Antibody Fv design against a lipocalin family protein from Longimicrobium sp.

The target is a lipocalin family protein from Longimicrobium sp.; the sequence shown may be one domain of it.

Target sequence: MLRGRFLIAMLIALAATLAGCGDPAGSDGITGEYTLRTVNGTAVPATLDPMTSIQAGSLELRRGGRFSFTIESSVPGSGPIPDRRVTTEEGTYTSSGSTISLFYEDVDANAVPVTGVVSGNTLTLAMPFGGAWVFVR

Starting antibody Fv, VH and VL: VH: QVQLQQSGAELVKPGASVKISCKASGYTFTHHYINWVKQRPGKGLEWIGQISPESGSTNYNGKFKGKATLTADKSSSTAYMQFSSLTSEDSAVYFCARKASFFSLGLGYWGQGTTLTVSS VL: DIQMTQTTSSLSASLGDRVSISCRASQDISKFLNWYQQKPDGTVKLLIHYASKLHSGVPSRFSGSGFGTDYSLTITNLEQEDIATYFCQQESLFFLTFGAGTKLEIK

Folding the sequences together gives this model.
């Protein structure tokens, strides 16, 4: 399964083509809070990597073209109860047809966006961590 | 541009304490973990741990639990690694490093390294 | 605890050669593996992430492959600037483990 920059590079080449004709970000048609349902086909809670289980997540697309992406993770703790981690990434997004592109803040100017597809109430991101993350609103 | 600037070389005696700094610039400091890596002379890289500057939450390599203490100062955008009760085994170059983003793979941004020498 | 083993500690090769550096994980790591280059001056750079993806700015003569527990970094058309130590590294979202490194020398 593809993870990391190769998947992003492939999707970015496609998304860059589509983004050249993109609509203004912040359209009411796609805004809202999307709840994470699956990671690479597995319903949450899902194992992401050898040490990490994704427990929950949300992606908020706001009017004005900003997003907030929050993930709840579980990792091994020192005792019998796993430790919890909450991580939030923010940035801007653009859309073109059914394609969206997320631009995380605080990265190099040449960093490539995370791309995805919106179909009805379903949003699918091609994540650097190996595959599709599917969200539903 | 993302930059991680580390404090200068340290020469200390066994039993002393030292605090190594990593000053971040070019990004919002609180949004990304700072990782620390040890390299003894002629040896490989060893991950020590990481800290979230936002929450102060840490994840340590079990080998370094109780040995190193990671902290961060939001107001100065600086992460710190402190050792106490130093021994010759602590002589090493120490790097701070950051991932490109939380969900990306690999440490894409590295500090220049800080040489610590523990000598009697 | 995941251990990363690079059994070859040093490797000699000639300019223009093709070399491969091996890395083995103690358990299946599902391609969550990165490769780093450390130049003689101590500078560390990310080369490959997710087993096979080139990091931005890395020459195409570098490539990575593998799955499960067995991974490799391949350098083709070896150049003088490729004198370095190469580290594999297992990554999870919150924890990292490096291999011991393989030093590449030009003979």
């Amino acid at each position: 399964m593809l993870r990391g920059r190769f998947l992003i590079a492939m999707l970015i080449a496609l998304a860059a083509t589509l983004a050249g004709c993109g609509d203004p970000a912040g359209s009411d048609g796609i805004t809202g809070e999307y709840t994470l349902r699956t990671v690479n086909g597995t319903a949450v809670p899902a194992t992401l990597d050898p040490m990490t289980s994704i427990q929950a997540g949300s992606l908020e697309l706001r009017r004005g073209g900003r997003f907030s992406f929050t993930i709840e993770s579980s990792v091994p703790g020192s005792g019998p109860i796993p430790d919890r981690r909450v991580t939030t990434e923010e940035g801007t997004y653009t859309s073109s047809g059914s394609t969206i592109s997320l631009f995380y803040e605080d990265v190099d100017a040449n960093a490539v966006p995370v791309t995805g597809v919106v179909s009805g109430n379903t949003l699918t991101l091609a994540m650097p961590f190996g595959g599709a993350w599917v969200f539903v609103r | 541009q993302v930059q991680l600037q580390q404090s200068g070389a340290e020469l200390v005696k066994p039993g002393a304490s030292v605090k190594i700094s990593c000053k971040a610039s070019g990004y919002t400091f609180t949004h990304h973990y700072i990782n620390w890596v040890k390299q003894r002379p002629g040896k490989g890289l060893e991950w020590i741990g990481q800290i979230s500057p936002e929450s102060g939450s840490t994840n340590y390599n079990g080998k370094f639990k109780g040995k190193a203490t990671l902290t961060a100062d939001k107001s100065s955008s600086t992460a710190y690694m402190q050792f106490s009760s130093l021994t010759s085994e602590d002589s090493a170059v120490y790097f701070c490093a950051r991932k490109a983003s939380f969900f990306s793979l690999g440490l894409g941004y590295w500090g220049q390294g800080t040489t610590l020498t523990v000598s009697s | 605890d995941i251990q990363m083993t690079q059994t070859t500690s040093s490797l000699s090769a000639s300019l223009g050669d093709r070399v491969s550096i091996s890395c083995r994980a103690s358990q299946d790591i599902s391609k969550f593996l990165n490769w780093y280059q450390q130049k003689p001056d101590g500078t560390v750079k990310l080369l490959i992430h997710y087993a096979s993806k080139l990091h931005s700015g890395v020459p195409s003569r570098f490539s990575g492959s593998g799955f499960g527990t067995d991974y490799s970094l391949t350098i083709t058309n070896l150049e003088q600037e490729d004198i370095a130590t190469y580290f594999c590294q297992q990554e999870s979202l919150f924890f990292l483990t490096f291999g011991a490194g393989t030093k590449l020398e030009i003979k």

The structures and binding outcomes described here all come from a structure prediction model, not from measurement. Residues are numbered sequentially along each chain.

1. The first step is a single swap in CDR-H3, VH Gly108Lys. Glycine has no side chain to offer, and in the starting design, which serves as the first template, it makes no steady contact with the target. The swap is predicted to boost binding by a large margin, and it is carried forward. Lys108 forms a salt bridge with target Asp108, while VH Arg98 gives up its hydrogen bond to the backbone of target Asp106. A likely reason for the gain is the pairing of opposite charges where there was no contact before.

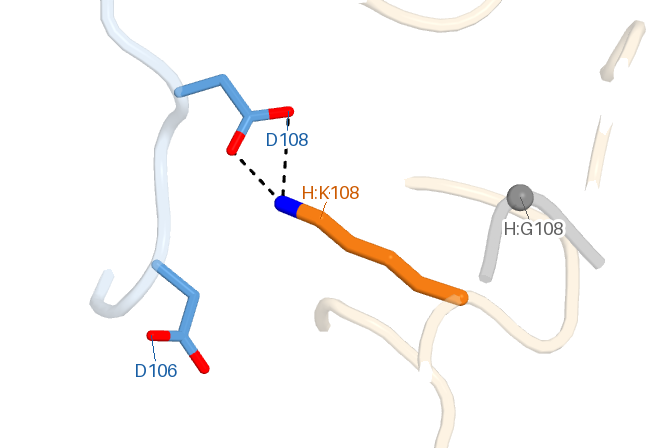
Close-up of VH Gly108Lys near target Asp106 and Asp108, with the old side chain in gray, the new one in orange and the target's residues in blue. In every panel, a dashed line is a polar contact in that particular model; the text counts only contacts that most of the models share.

2. Two swaps in CDR-H1 come together: VH Thr28Asn + His31Ile. In the template, Thr28 only grazes target Glu105, whereas His31 hydrogen-bonds to it. The pair ranks worse than the template and is dropped. Asn28 has no steady contact, and Ile31 merely brushes Glu105. Isoleucine's side chain cannot hydrogen-bond to an acid, which may explain the loss, though the two swaps are not tested apart.

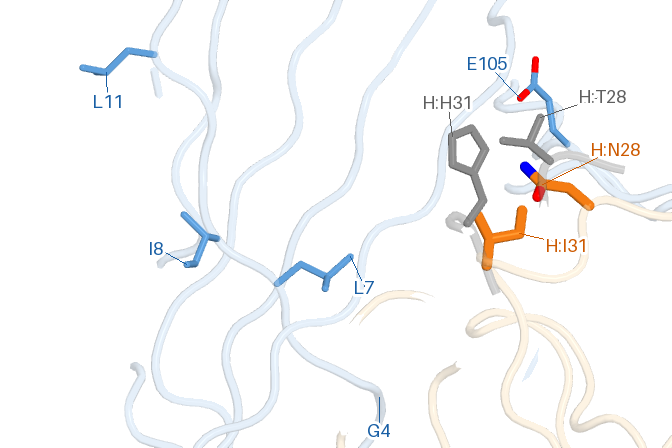
Close-up of VH Thr28Asn and His31Ile, with target Glu105 and the nearby Leu7, Ile8 and Leu11.

3. In CDR-L2, the swap is VL Tyr50Thr. Tyr50 packs against target Phe129 and Gly130, and its side chain hydrogen-bonds to the backbone of Phe129. Computed binding stays about level, so the template keeps its tyrosine. Thr50 reaches nothing steadily. Elsewhere, VH Phe102 loses its packing on target Phe69, Phe129 and Trp133, while VH Thr28, His31 and His32 all gain contacts with target Asp106. These gains may offset the losses, but the contacts alone do not settle why the result is so even.

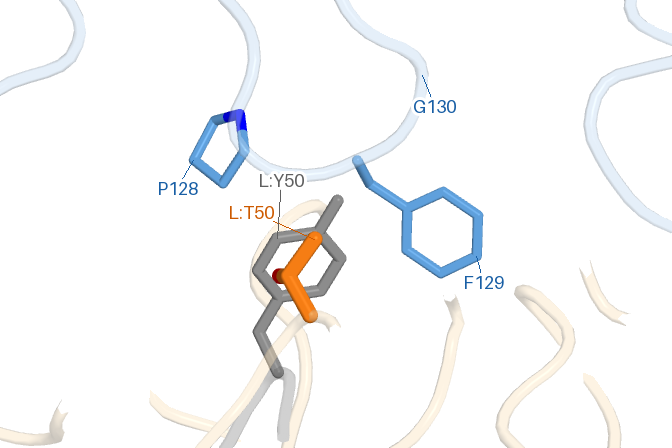
Close-up of VL Tyr50Thr beside target Pro128, Phe129 and Gly130.

4. This step joins VH Leu105Lys + VL Leu93Ser. Leu105, in CDR-H3, packs on target Phe129. Leu93, in CDR-L3, packs on target Thr52, and its backbone hydrogen-bonds to target Asp49. The pair is strongly disfavored by the calculation, and the template stands. Neither new residue can be placed with confidence, so no replacement contacts can be described. Both swaps trade a greasy side chain for a polar or charged one, a plausible cause, but the blame cannot be divided between them.

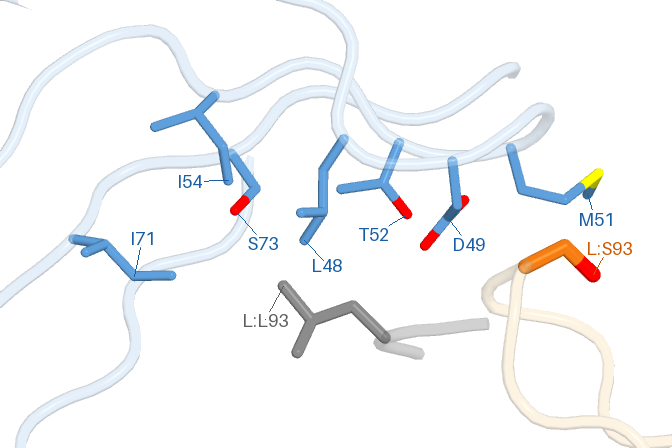
Close-up of VL Leu93Ser, laid onto the earlier design's pose, with target Leu48, Asp49, Met51 and Thr52 among the residues drawn.

5. VH Phe103Leu changes a CDR-H3 residue with many neighbors: Phe103 packs on target Phe69, Glu89, Tyr104, Val114, Met127 and Pro128. The predicted effect is negative, and the phenylalanine stays. Leu103 keeps only Phe69 and Met127. VH Phe102 also loses its packing on target Phe129 and Trp133, and new contacts from VH His32, Arg98 and Tyr109 to target Asp106 and Asp108 do not make up for it. The smaller, non-aromatic side chain probably covers too little of this largely greasy surface.

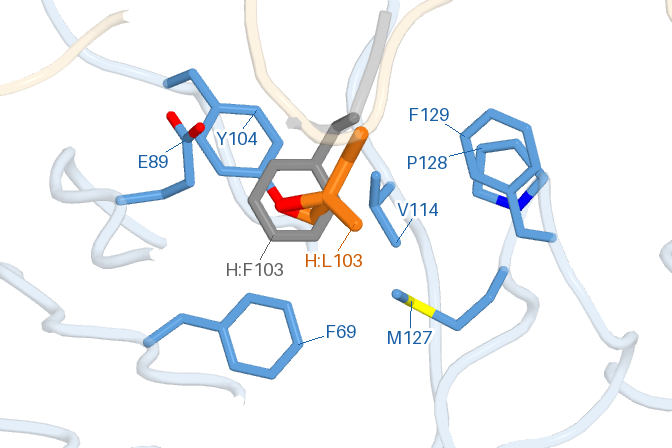
Close-up of VH Phe103Leu among target Phe69, Glu89, Tyr104, Met127 and Phe129.

6. The next swap is VL Ser92Arg, in CDR-L3. Ser92 is small and packs on target Met51. With arginine here, computed binding goes down sharply, and the template is unchanged. The model gives no reliable placement for Arg92, so its contacts remain unknown. The likeliest difficulty is size, charge or both, since a long cationic side chain replaces a compact neutral one.

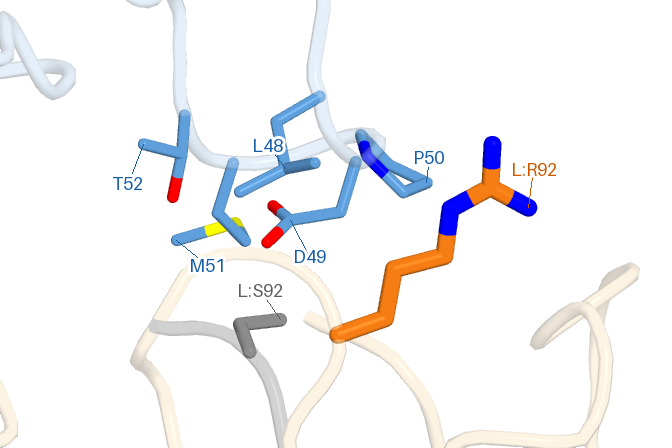
Close-up of VL Ser92Arg, laid onto the earlier design's pose, near target Leu48, Asp49, Pro50, Met51 and Thr52.

7. VH Ser57Asp + VL Phe94Tyr are tried together. Ser57, in CDR-H2, has no steady contact; Phe94, in CDR-L3, packs on target Ser73, Val75 and Arg85. The double swap ranks better, and both residues join the template. Asp57 now packs on target Arg85. Tyr94 keeps all of the phenylalanine's contacts, adds Thr52 and hydrogen-bonds to Thr87, while VL Ser56 gains a hydrogen bond to target Asp108. The added polar groups plausibly help, an acid near Arg85 and a hydroxyl near Thr87, but their shares are not separated.

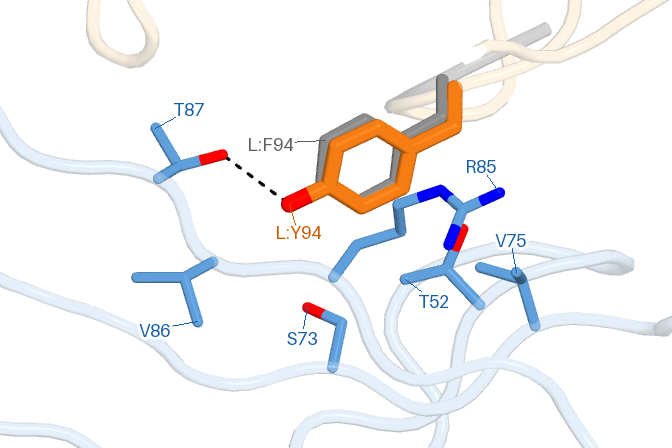
Close-up of VL Phe94Tyr with target Thr52, Ser73, Val75, Arg85 and Thr87.

8. Next to Asp57 in CDR-H2, the swap is VH Thr58Glu. Thr58 meets the target through its backbone, which hydrogen-bonds to target Arg85. The calculation finds essentially no change, and threonine is retained. Glu58 makes the same backbone hydrogen bond and no other listed contact. That would fit a position where the main chain does the work and the side chain matters little.

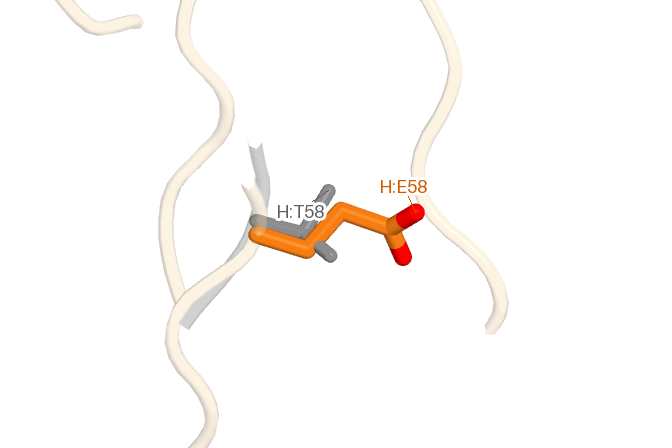
Close-up of VH Thr58Glu, where no target residue lies close enough to be drawn.

9. Another pair follows, VH Tyr109Met + VL Ser92Thr. Tyr109, in CDR-H3, has only a marginal contact with target Asp106, and Ser92 again packs on target Met51. Predicted binding is about the same, so neither swap is kept. Met109 touches nothing steadily, while Thr92 packs on both Asp49 and Met51. VH Val2, Ser101 and Lys108 gain packing on target Val107, Asp106 and Asp108 respectively, but VH Leu105 loses Phe129. Threonine is only slightly larger than serine and also uncharged, which may be why it is tolerated.

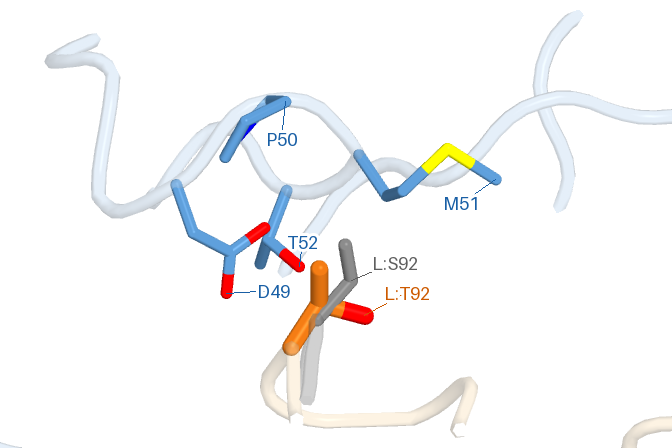
Close-up of VL Ser92Thr with target Asp49, Pro50, Met51 and Thr52.

10. Two arginines enter the heavy chain as VH His31Arg + Ser104Arg. His31 hydrogen-bonds to target Glu105, and Ser104, in CDR-H3, barely meets target Tyr104. The pair is favored by the calculation, and both arginines are carried forward. Arg31 forms salt bridges with target Glu90 and Glu105, despite lying close to the like-charged Arg66. Arg104 hydrogen-bonds to the backbone of target Val112. VH Phe103 gains Ile71 and Phe129, while VH Phe102 loses Phe69 and Phe129. Placing positive charge beside two acids is a reasonable explanation, though Arg104 may contribute as well.

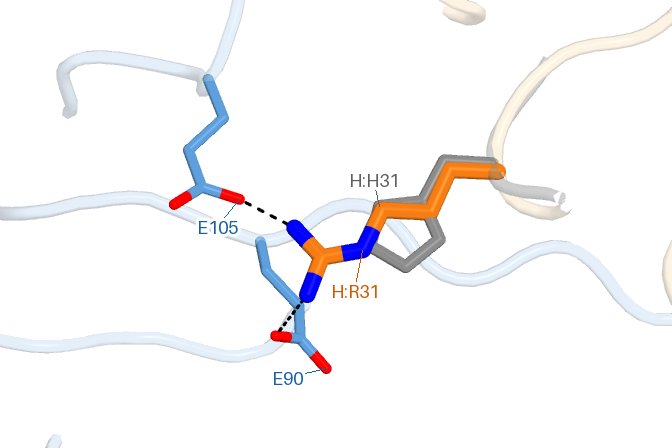
Close-up of VH His31Arg with target Glu90 and Glu105.

11. VH Tyr33Trp + Asn59Lys alters CDR-H1 and CDR-H2. Tyr33 lightly touches target Arg85 and Thr87; Asn59 hydrogen-bonds to Arg85. The predicted effect is strongly negative, and the template holds. Trp33 packs on Arg85 and Lys59 finds a salt bridge with target Asp83, yet the whole pose shifts. VH Phe103 loses Ile71, VH Arg104 loses its hydrogen bond to Val112, and VL Ser92 loses one to Asp49. The new local contacts evidently do not compensate, and which swap causes the shift is unresolved.

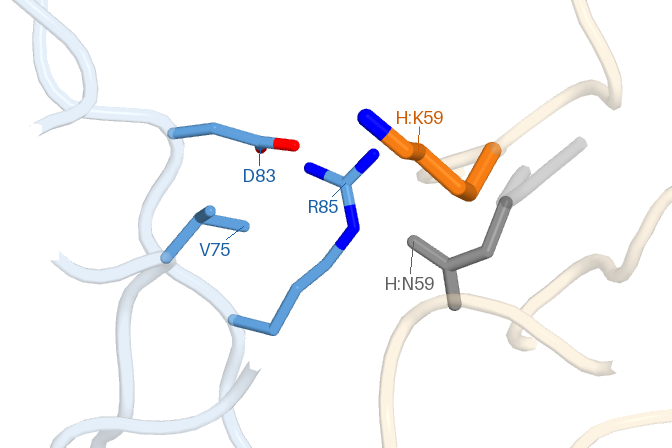
Close-up of VH Asn59Lys with target Val75, Asp83 and Arg85.

12. In the light chain, VL Phe32Ile + Tyr94Leu removes two aromatic rings. Phe32, in CDR-L1, packs on target Leu48 and Phe129. Tyr94 packs on Thr52, Ser73, Val75 and Arg85 and hydrogen-bonds to Thr87. Computed binding falls steeply, and both aromatics stay. Ile32 barely reaches Asp49. Leu94 holds Val75 and Arg85 and picks up Ser74, but loses Thr52, Ser73 and the hydrogen bond. VH Phe103 also loses Ile71 and Phe129, despite new contacts from VH Arg98, Ser101 and Phe102. Loss of aromatic surface is a likely factor, shared between the two positions in unknown proportion.

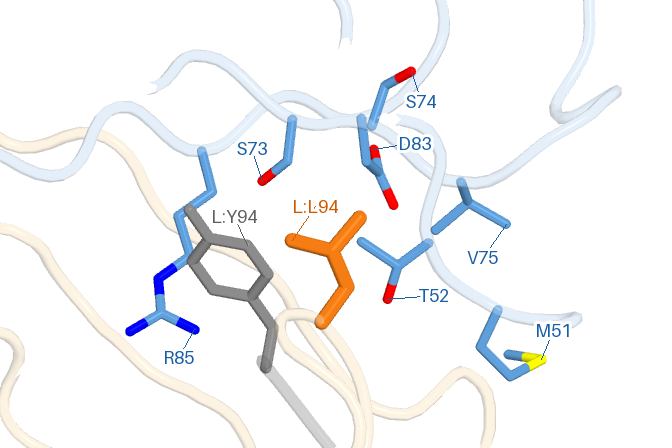
Close-up of VL Tyr94Leu with target Thr52, Ser73, Ser74, Val75 and Arg85.

13. VH Arg104Lys + VL Tyr94Gln tests a second replacement for Tyr94, whose contacts are those just described, alongside a change to Arg104, which hydrogen-bonds to the backbone of target Val112. The combination ranks worse and is set aside. Lys104 packs on target Tyr104 instead, and Gln94 packs on Ser74, Val75 and Arg85 without the hydrogen bond to Thr87. The pose shifts, with VH Phe103 losing Ile71 and Phe129 while VH Phe102 gains Phe69 and Phe129. Lysine preserves the positive charge, so charge alone probably does not account for Arg104's role, if that swap contributes to the loss.

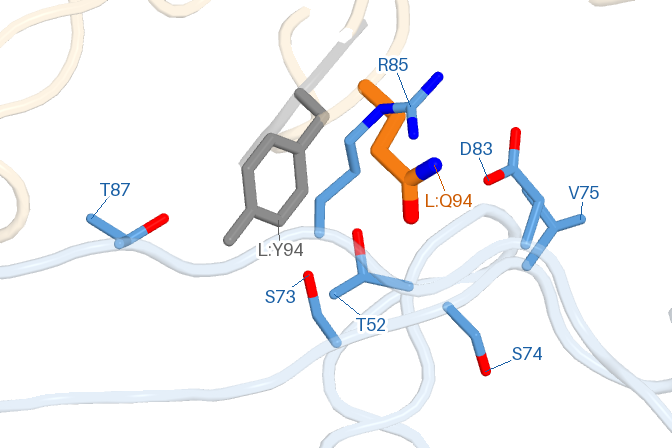
Close-up of VL Tyr94Gln with target Thr52, Ser73, Ser74, Val75, Arg85 and Thr87.

14. VH Leu105Phe + VL Leu93Ala returns to two leucines. Leu105 packs on target Phe129; Leu93 packs on Leu48, and its backbone hydrogen-bonds to Asp49. The pair is predicted to diminish binding greatly, and the template remains as it was. Neither new residue has a dependable placement. Both replacements are nonpolar, so greasiness alone seems insufficient; side-chain size may matter too, but the contacts cannot show which swap does the harm.

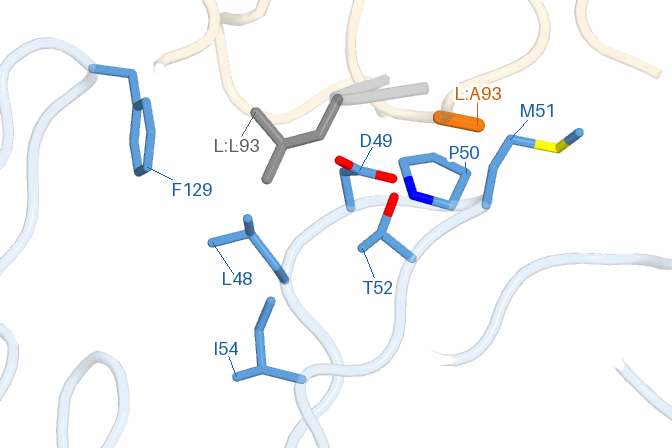
Close-up of VL Leu93Ala, laid onto the earlier design's pose, with target Leu48, Asp49, Met51, Thr52 and Phe129 among the residues drawn.

The overall best design is therefore the template from step 10, with VH His31Arg + Ser57Asp + Ser104Arg + Gly108Lys and VL Phe94Tyr. It is predicted to bind far better than the starting design.

Final design, VH and VL: VH: QVQLQQSGAELVKPGASVKISCKASGYTFTRHYINWVKQRPGKGLEWIGQISPESGDTNYNGKFKGKATLTADKSSSTAYMQFSSLTSEDSAVYFCARKASFFRLGLKYWGQGTTLTVSS VL: DIQMTQTTSSLSASLGDRVSISCRASQDISKFLNWYQQKPDGTVKLLIHYASKLHSGVPSRFSGSGFGTDYSLTITNLEQEDIATYFCQQESLYFLTFGAGTKLEIK

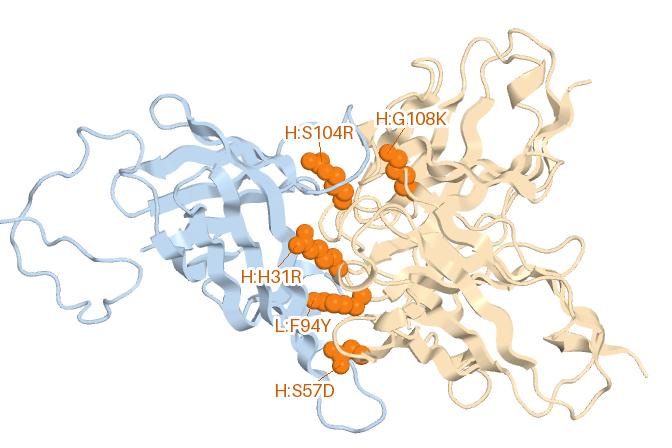
The whole final complex, with the target in pale blue, the binder in pale orange and the side chains that differ from the start as orange spheres.

What this target wants from a binder, as far as the predictions go, is a greasy, aromatic center flanked by well-placed charges. VH Phe103 is the clearest central position: it packs among target Phe69, Ile71, Tyr104, Met127, Phe129 and Trp133, and leucine is a poorer substitute. At VL 94, tyrosine is favored, since it combines broad packing with a hydrogen bond to Thr87; leucine and glutamine both appear in losing pairs. VL Phe32 also seems worth keeping, with the same doubt.

Around that center, the predictions favor positive side chains facing the target's acids. Lys108 in VH, tested alone, has the firmest support, through Asp108. Arg31 opposite Glu90 and Glu105, Arg104 at the backbone of Val112 and Asp57 beside Arg85 are all promising, but each arrived with a partner.

VL 92 favors a small, uncharged residue, and arginine there should be avoided. Leucine is the safest choice at VH 105 and VL 93, because both pairs of replacements fare far worse, though neither position is isolated. Changing VH Tyr33 and Asn59 together is also best avoided. VH 58 and VL 50 look more tolerant, with single swaps there leaving predicted binding about level.